# Swapping side chains on a nanobody against conger eel galectin

The target is a galectin from the conger eel, Conger conger, a member of a family of sugar-binding proteins. The binder is a 116-residue nanobody.

Target sequence: MTVEFKNMSFKSGMELKVTGSPNKNASRFVIEVRESDENIALHFTPTFCGVIIMNSMKDGVWGEEVRSSHFPYQCLQEFVVTITFTDTAFYINLHDGHMLEFPNRLQKMRYDFIKIFDDVKVNGMDMK

Starting nanobody: EVQLVESGGGLVQAGGSLRLSCAASGSTVSNYASGWYRQAPGKQRVVVASIFRDGGTKYSNSVKGRFTISRDNAKNTVYLQMNSLKPEDTAVYYCWLLKSQFELYWGQGTQVTVSS

In silico complex, binder last:
């Protein structure tokens, strides 16, 4: 499934909450905070081998991966991912209260596009 | 092109042992995270064990203390030693290799059946 949200005006200090359910036999799902197709501030991908990979893209070039072995997701089980950011970092609450940090390599204070795709059903999105 | 071939599955009585092998080609197992998951009929995939680039390991609670993951870099092979097997360990076991955010490879699986 692919869901795109445009004109989101996701600003530093706001909280983005994504509610979804991984598909049956999911391989991975992706949540992206983006400026454009070639500038992606956060590519957050739980892979169902039990590893979360985060990365960014600047001018069409992927950066260095950051990985975590903390993995609270299960196929078909609803999750809540909560994302906030500053000019230097994203903070991602994984569902179970565990939080990951990923650098805000694009250093923007506002991102207008959210993309959620691959092996997930999006149940809701909220931004405060 | 990466290929993973599992072997070593079979029928075993409860309390018994099996050793699974995952021979890799097209990539070097020592450079990446790899491991095992299992899937019983009608159930979701369950992560079993992982071995990371630095040699660190992680186990699910259901197998901790009974299963040991290891690798032989010279043979480019990942192993799962399964001891004290229980009927609930019955599943198809798949090895996996995680090269990047875009490249997760899985084998075709090997059946493990534990009879009471």
């Amino acid at each position: 499934m692919t869901v795109e949200f445009k004109n989101m005006s996701f600003k530093s200090g706001m909280e983005l909450k994504v509610t979804g359910s991984p598909n049956k036999n999911a391989s991975r799902f992706v949540i992206e905070v983006r400026e454009s197709d070639e500038n992606i501030a956060l590519h957050f991908t739980p892979t169902f081998c039990g590893v979360i990979i985060m990365n960014s893209m600047k001018d069409g070039v992927w950066g260095e991966e950051v990985r975590s072995s903390h993995f609270p997701y299960q196929c078909l089980q609803e999750f809540v991912v909560t994302i906030t950011f500053t000019d230097t970092a994203f903070y991602i609450n994984l569902h179970d209260g565990h939080m990951l940090e990923f650098p805000n390599r694009l250093q923007k204070m506002r991102y207008d596009f959210i993309k959620i795709f691959d092996d997930v059903k999006v149940n809701g999105m909220d931004m405060k | 092109e990466v290929q993973l071939v599992e072997s070593g599955g079979g029928l075993v009585q409860a309390g018994g042992s099996l050793r699974l092998s995952c021979a890799a080609s097209g990539s070097t197992v020592s450079n990446y995270a790899s491991g095992w998951y299992r899937q019983a009929p009608g159930k979701q995939r369950v992560v079993v064990a992982s071995i990371f680039r630095d040699g660190g390991t992680k186990y699910s609670n259901s197998v901790k203390g009974r299963f040991t993951i290891s690798r032989d870099n010279a043979k480019n092979t990942v192993y799962l030693q399964m001891n004290s097997l229980k009927p609930e360990d019955t599943a198809v076991y798949y090895c996996w290799l995680l090269k990047s955010q875009f490249e997760l490879y899985w084998g075709q699986g090997t059946q493990v059946t534990v009879s009471s």

The site spans strands carrying the target's Arg28, His43, Thr47, Gly50, Val51, Ile53, Asn55 and Arg67, and loops that include Asn25, Phe48, Cys49, Trp62, Glu65 and Ser69. The nanobody meets it with framework residues and its binding loops, the CDRs. Numbering runs sequentially along each chain.

Every structure and binding outcome here comes from a prediction model, not from measurement. Each mutant is made from, and compared with, the current lead, meaning the best design so far.

## 1. Leu104Phe

Problem: What does Leu104Phe, in the nanobody's CDR3, do to the starting design?

Solution: The mutant is predicted to bind worse, so leucine stays. Both side chains rest against the target's Cys49, and the aromatic ring finds no additional partner. The contacts alone do not explain the decline.

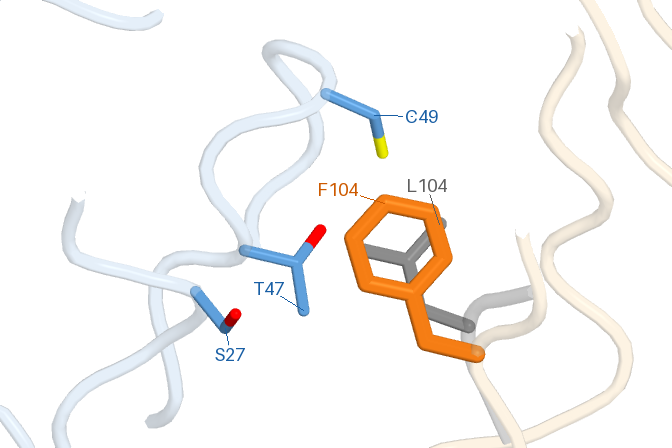
Leu104Phe beside the target's Ser27, Thr47 and Cys49, with the old side chain gray, the new one orange and target residues blue. In every panel, a dashed line is a polar contact in that particular model; the discussion ignores those that don't recur across predictions.

## 2. Arg53Ser/Gly56Ser

Problem: How does the nanobody fare with two new serines in CDR2, Arg53Ser/Gly56Ser?

Solution: Predicted affinity rises, and this mutant becomes the current lead. Neither position holds a steady contact with the target before or after, although the nanobody's framework Trp106 now lies against the target's Cys49. Any benefit is probably indirect, perhaps through loop shape, and cannot be assigned to either swap.

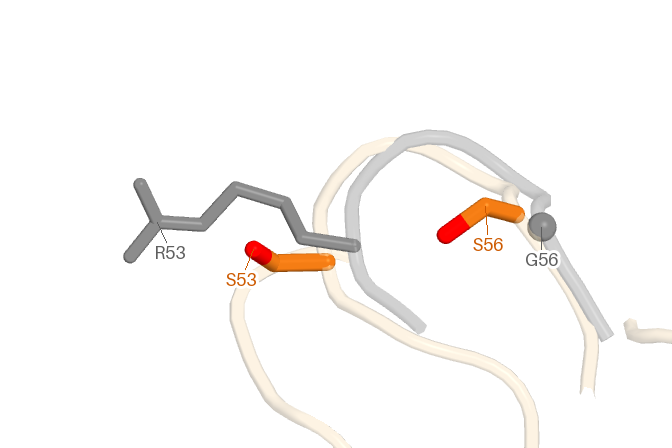
Arg53Ser/Gly56Ser, with no target residue near enough to be drawn.

## 3. Ala33Asp

Problem: What happens when Ala33Asp puts a negative charge in CDR1?

Solution: The mutant is predicted to bind better and takes over as the current lead. Alanine only grazes the target's Arg67, whereas aspartate forms a salt bridge with it. The nanobody also gains hydrogen bonds from its Leu98 backbone to Arg67 and from Gln44 to the backbone of the target's Asn25. Pairing the arginine with an opposite charge is the likely source of the improvement.

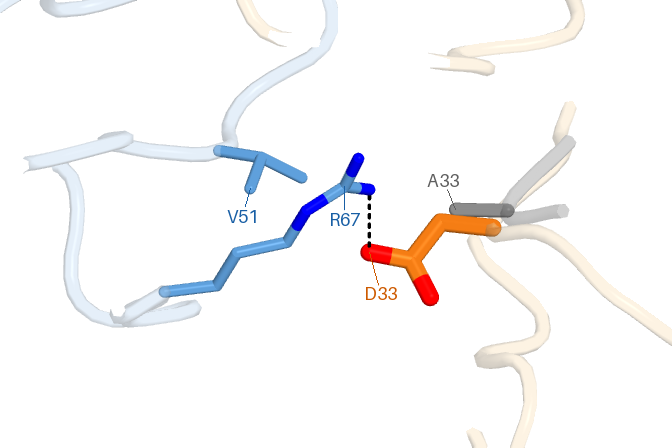
Ala33Asp with the target's Val51 and Arg67.

## 4. Ser100Arg

Problem: What is the effect of Ser100Arg in CDR3?

Solution: Predicted affinity falls sharply, and serine is kept. Serine brushes the target's Ile53, Glu65 and Arg67, while arginine brushes only the last two and makes no salt bridge with Glu65. The neighboring Gln101 loses hydrogen bonds to the target's Arg28 and His43, and Leu98 leaves Cys49. The nanobody's Phe102 gains contact with Ile53 and Asn55, suggesting that the larger residue shifts the loop.

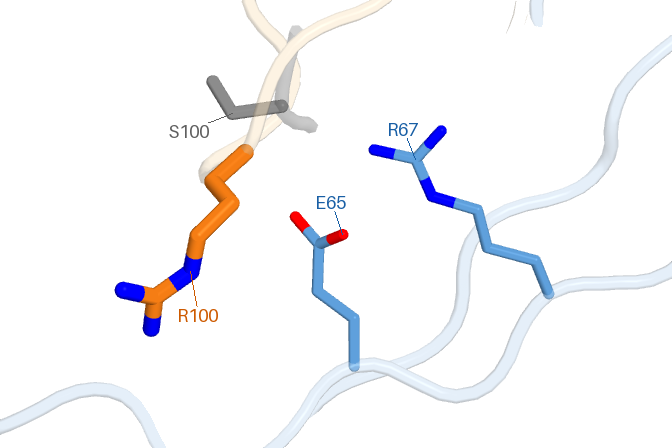
Ser100Arg near the target's Glu65 and Arg67.

## 5. Lys58Thr/Phe102Gln

Problem: What comes of Lys58Thr/Phe102Gln, which changes CDR2 and CDR3 together?

Solution: The mutant is far inferior by the score and is dropped. In the current lead, Lys58 hydrogen-bonds to the backbone of the target's Ser69, and Phe102 leans on the target's Trp62. The mutant cannot be placed reliably on the target. Shortening the lysine or removing the ring could each be responsible.

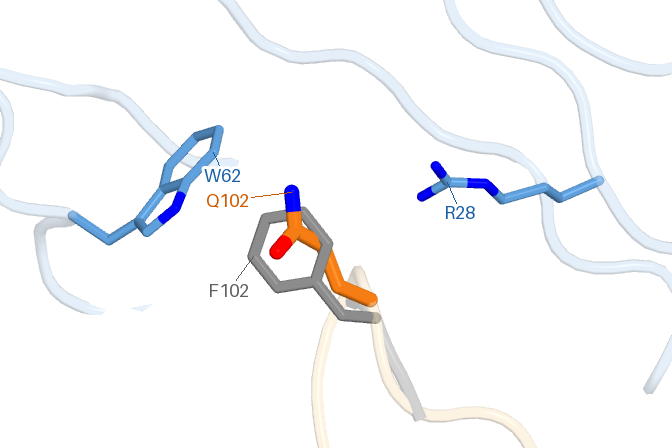
The Phe102Gln swap with the target's Arg28 and Trp62.

## 6. Phe102Val

Problem: How does Phe102Val, a smaller hydrophobic residue in CDR3, compare?

Solution: It is predicted to bind much worse, so phenylalanine remains. Valine only skims the target's Arg28 and Trp62, and the nanobody's Gln101 loses its hydrogen bond to His43. A short, branched side chain apparently cannot replace the broad surface that phenylalanine offers the tryptophan.

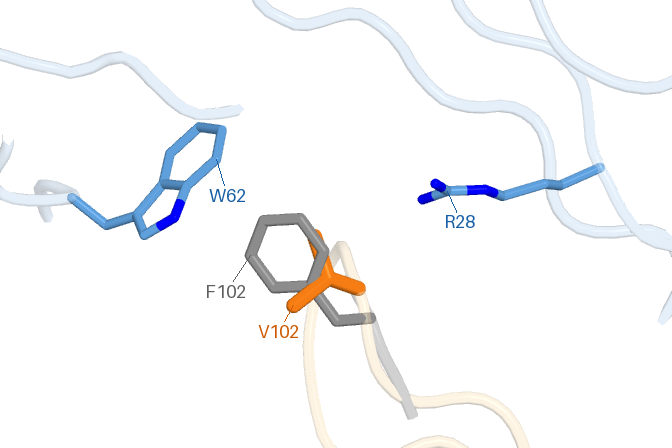
Phe102Val beside the target's Arg28 and Trp62.

## 7. Phe52Thr/Leu98Phe

Problem: What follows from Phe52Thr/Leu98Phe, which removes a ring from CDR2 and adds one to CDR3?

Solution: Predicted affinity falls steeply, and neither swap is kept. Thr52 gives up phenylalanine's contact with the target's Ser69. Phe98 still covers the target's Cys49, Val51, Ile53 and Arg67, but loses Thr47 and the backbone hydrogen bond to Arg67.

The nanobody's Asp33 salt bridge and the hydrogen bonds from Gln44 and Lys58 also disappear, despite new contacts from Trp106 to the target's Ser27 and Phe48. The bulkier residue may displace its neighbors, though the two swaps cannot be separated.

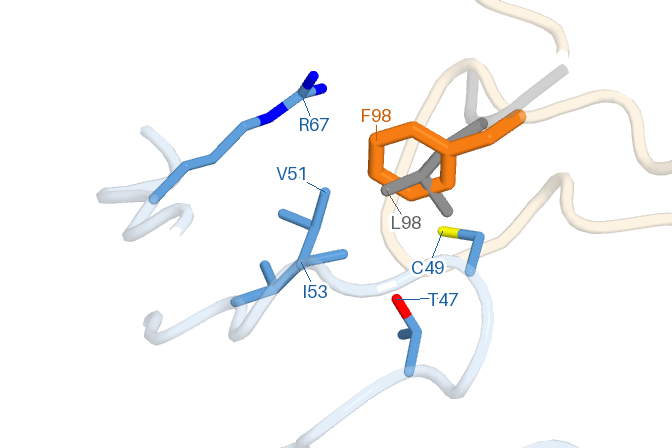
The Leu98Phe swap among the target's Thr47, Cys49, Val51, Ile53 and Arg67.

## 8. Asp33Tyr/Leu98Ala

Problem: Where does Asp33Tyr/Leu98Ala, in CDR1 and CDR3, leave the design?

Solution: The mutant is far inferior by the score, and the current lead stands. No dependable binding arrangement emerges. Tyrosine lacks the charge that pairs with the target's Arg67, and alanine is probably too short to cover Val51 and Ile53 as leucine does. Either loss could account for the result.

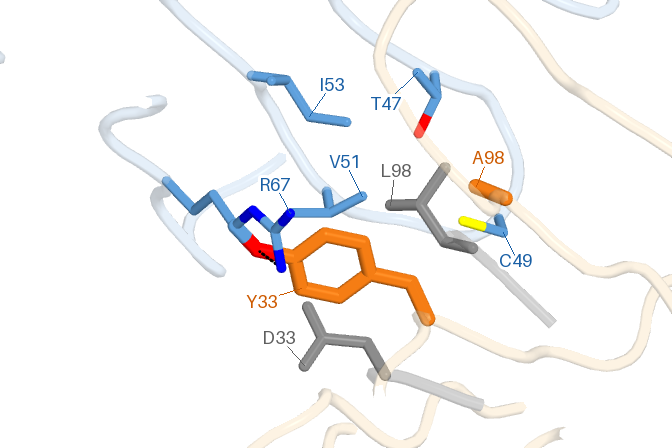
Asp33Tyr/Leu98Ala with the target's Thr47, Cys49, Val51, Ile53 and Arg67.

## 9. Leu98Trp/Ser100Lys

Problem: What if Leu98Trp/Ser100Lys enlarges two CDR3 residues at once?

Solution: Predicted binding is much worse, and the pair is discarded. The model finds no convincing placement, so new contacts cannot be read. Leucine and serine both lie by the target's Ile53 and Arg67, and crowding there is plausible from either replacement.

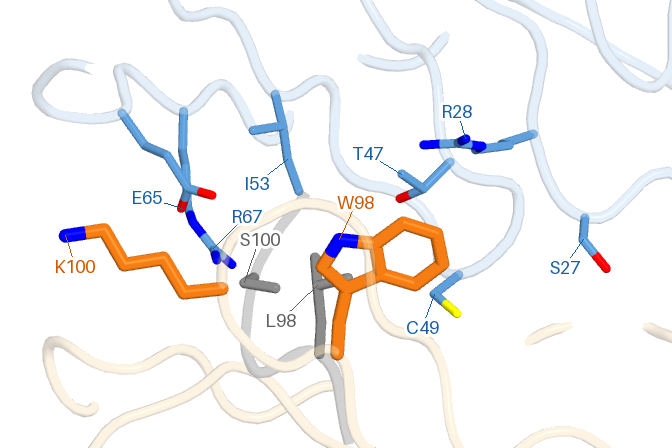
Leu98Trp/Ser100Lys near target residues including Cys49, Ile53, Glu65 and Arg67.

## 10. Asp33Glu/Leu104Ile

Problem: How do two conservative swaps in CDR1 and CDR3, Asp33Glu/Leu104Ile, perform?

Solution: The mutant is inferior by the score and is not carried forward. Glutamate preserves the salt bridge with the target's Arg67, while isoleucine touches Thr47 instead of Cys49. The nanobody's Gln44 moves its hydrogen bond from the target's Asn25 backbone to that of Cys75, and Arg45 and Lys58 gain bonds to the Phe48 backbone and Ser69, respectively. These contacts give no clear cause, but show that extra hydrogen bonds need not improve a prediction.

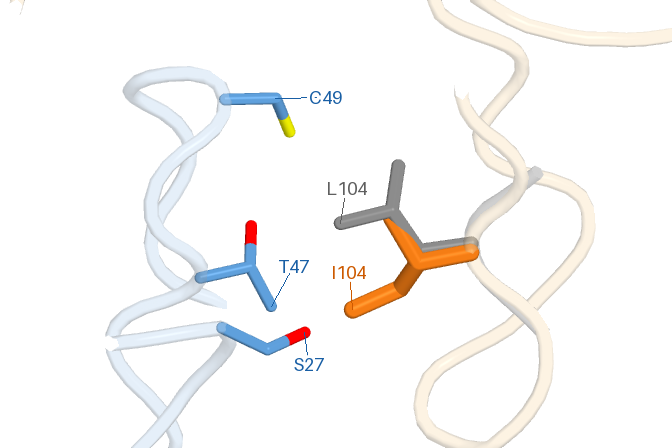
The Leu104Ile swap with the target's Ser27, Thr47 and Cys49.

## 11. Lys58Tyr

Problem: What does Lys58Tyr do in CDR2?

Solution: Predicted affinity falls a long way, so lysine stays. Its hydrogen bond to the backbone of the target's Ser69 is lost, and tyrosine makes no lasting contact in return. Lysine's long, flexible chain and terminal amine probably reach that backbone in a way that neither tyrosine nor the earlier threonine can.

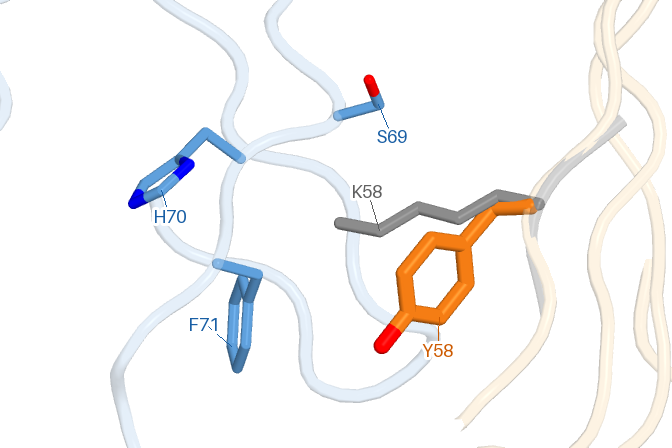
Lys58Tyr by the target's Ser69, His70 and Phe71.

## 12. Phe102Tyr

Problem: What difference does the added hydroxyl of Phe102Tyr make in CDR3?

Solution: The mutant is predicted to bind far worse and is set aside. Tyrosine keeps contact with the target's Trp62 and adds Arg28 and His43. However, the nanobody's Gln101 loses its hydrogen bond to His43 and both its bond and its packing with Asn55. The hydroxyl seems to win contacts at the neighbor's expense.

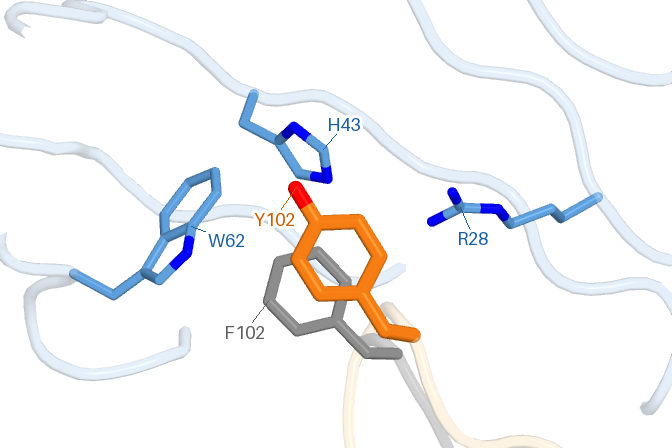
Phe102Tyr with the target's Arg28, His43 and Trp62.

## 13. Ser50Met/Lys99Pro

Problem: What results from Ser50Met/Lys99Pro, in CDR2 and CDR3?

Solution: The mutant is superior by the score and becomes the current lead. Serine hardly reaches the target's Cys49, whereas methionine settles against the target's Gly50 and Val51, a surface suited to a flexible nonpolar chain. Proline loses the backbone hydrogen bond that Lys99 makes to the target's Arg67, but may stiffen the loop.

The nanobody's Lys58 gains packing and another hydrogen bond with Ser69, and Gln44 switches from the Asn25 backbone to that of Cys75. Leu98 loses Cys49, and Gln101 loses His43. The improvement belongs to the pair of swaps.

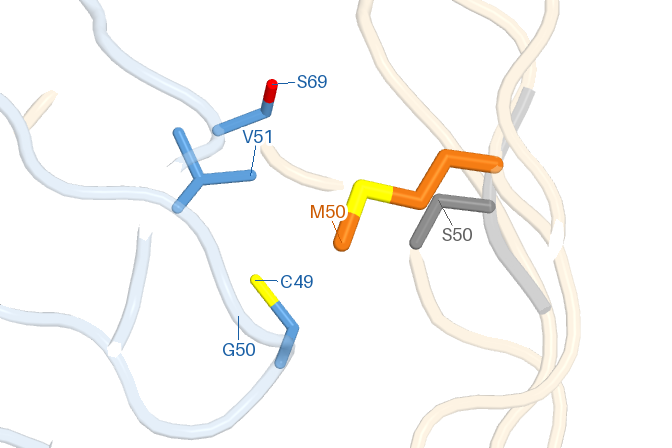
The Ser50Met swap with the target's Cys49, Gly50, Val51 and Ser69.

## 14. Thr28Ile/Met50Ser

Problem: What happens with Thr28Ile/Met50Ser, which alters CDR1 and restores a CDR2 serine?

Solution: Predicted affinity falls, and the current lead is retained. The nanobody's position 28 has no steady target contact with either residue. Ser50 lets go of the target's Gly50 and Val51, and Lys58 loses its recent gains at Ser69. This suggests that methionine contributes, although an indirect effect of isoleucine remains possible.

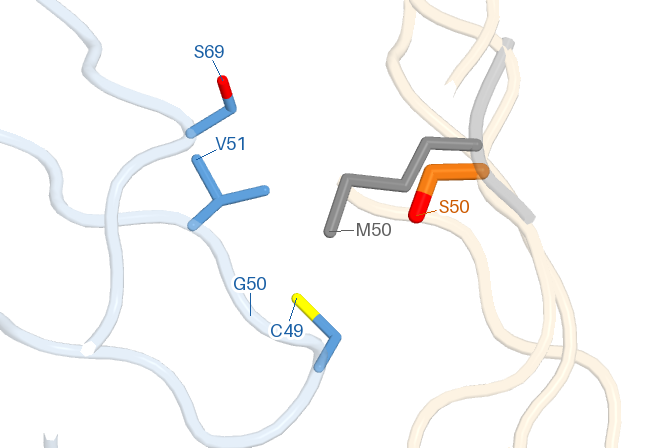
The Met50Ser swap with the target's Cys49, Gly50, Val51 and Ser69.

## 15. Met50Asp/Phe52Leu

Problem: How does CDR2 respond to Met50Asp/Phe52Leu?

Solution: The mutant is far inferior by the score, and both swaps are rejected. Aspartate trades methionine's packing against the target's Gly50 and Val51 for glancing contact with Cys49 and Ser69. Leucine, like threonine earlier, fails to maintain Phe52's contact with Ser69. A charge facing a nonpolar patch and the missing ring may both be costly.

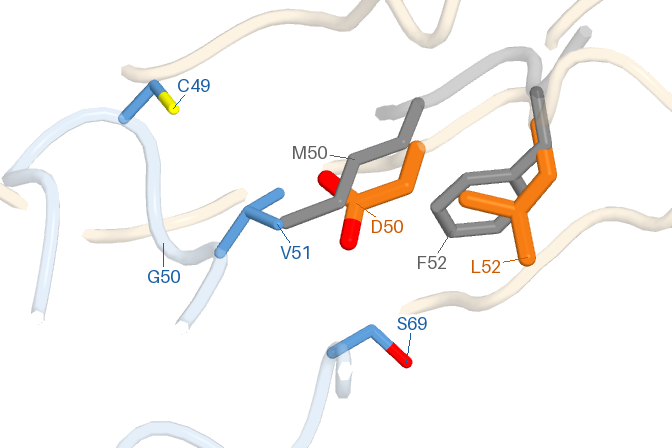
Met50Asp/Phe52Leu near the target's Cys49, Gly50, Val51 and Ser69.

## 16. Asp33Ser/Ser100Asp

Problem: What if Asp33Ser/Ser100Asp moves a negative charge from CDR1 to CDR3?

Solution: Predicted affinity falls heavily, so the current lead is unchanged. The model cannot settle on a trustworthy complex. Serine cannot form a salt bridge with the target's Arg67, and Asp100 might be cramped or repelled by the target's Glu65. Their separate costs are unknown.

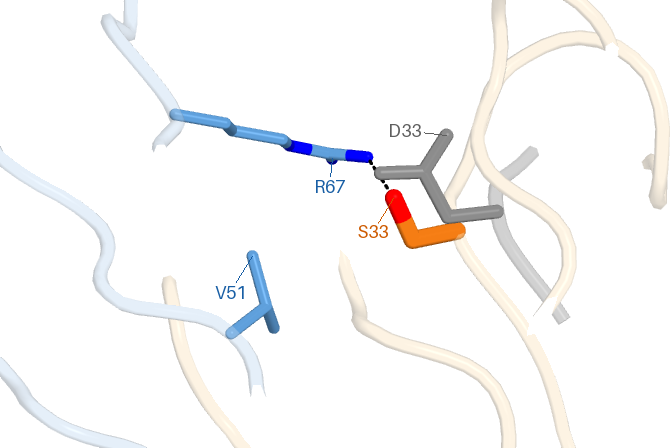
The Asp33Ser swap with the target's Val51 and Arg67.

## 17. Phe102Tyr

Problem: How does Phe102Tyr fare now that the nanobody carries Met50 and Pro99?

Solution: It is again predicted to bind far worse, and phenylalanine is kept. This time tyrosine loses the target's Trp62 and only grazes Arg28, while the nanobody's Lys58 stops packing against Ser69. The details differ between the two backgrounds, but both suggest that the hydroxyl fits poorly.

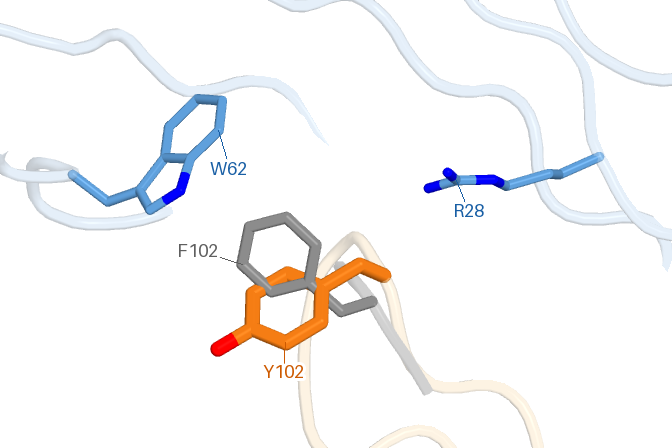
Phe102Tyr beside the target's Arg28 and Trp62.

## 18. Ser100Arg/Gln101Asn

Problem: What do the adjacent CDR3 swaps Ser100Arg/Gln101Asn produce?

Solution: The mutant is far inferior by the score and is not kept. Its position on the target is too uncertain to interpret. In the current lead, Gln101 hydrogen-bonds to the target's Arg28 and Glu65 through its backbone, bonds to Asn55, and nestles against Ile53, Asn55 and Trp62. The shorter asparagine may fall short, but Ser100Arg alone is already costly in mutant 4.

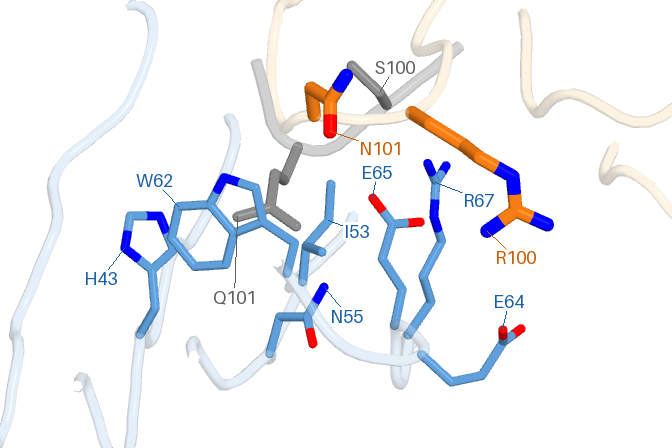
Ser100Arg/Gln101Asn amid target residues including Ile53, Asn55, Trp62, Glu65 and Arg67.

## The final design

The best design is mutant 13, which carries Ala33Asp/Ser50Met/Arg53Ser/Gly56Ser/Lys99Pro. It is predicted to bind far better than the starting nanobody, with a confidently modelled interface.

Final nanobody: EVQLVESGGGLVQAGGSLRLSCAASGSTVSNYDSGWYRQAPGKQRVVVAMIFSDGSTKYSNSVKGRFTISRDNAKNTVYLQMNSLKPEDTAVYYCWLLPSQFELYWGQGTQVTVSS

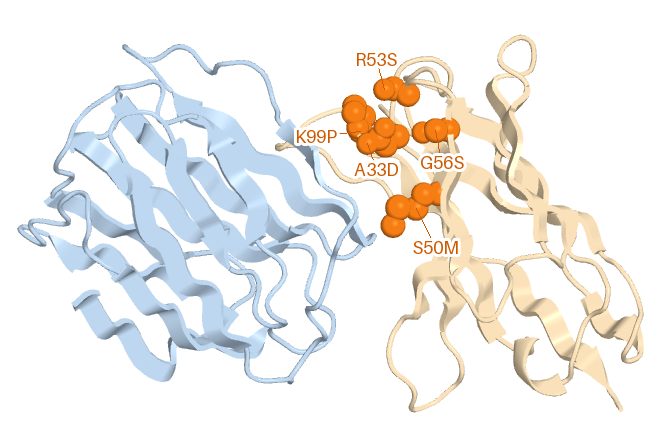
The final complex, with the target pale blue, the binder pale orange and side chains that differ from the start shown as orange spheres.

## What this target wants from a binder

The predictions favor an acidic residue at nanobody position 33, with aspartate pairing with the target's Arg67. They favor medium-sized nonpolar side chains on the strands: Leu98 over the target's Val51 and Ile53, and Met50 over its Gly50 and Val51. Gln101 supplies a network of hydrogen bonds, with Phe102 beside it against the target's Trp62. The evidence for Met50, Leu98 and Gln101 rests on contacts and paired swaps.

Along the target's loops, the favored design holds Ser69 with Phe52 and the long amine-tipped Lys58, and surrounds Cys49 with Trp96, Leu104 and Trp106. Framework Gln44 and Arg45 add hydrogen bonds to the target's backbone.

The predictions argue against tyrosine at nanobody position 58, tyrosine or valine at 102, phenylalanine at 104 and arginine in place of the small Ser100. Less directly, they discourage resizing Leu98, shrinking Phe52, or placing a charge at 50 or 100. Above all, they favor side chains that fit without disturbing the contacts of their neighbors.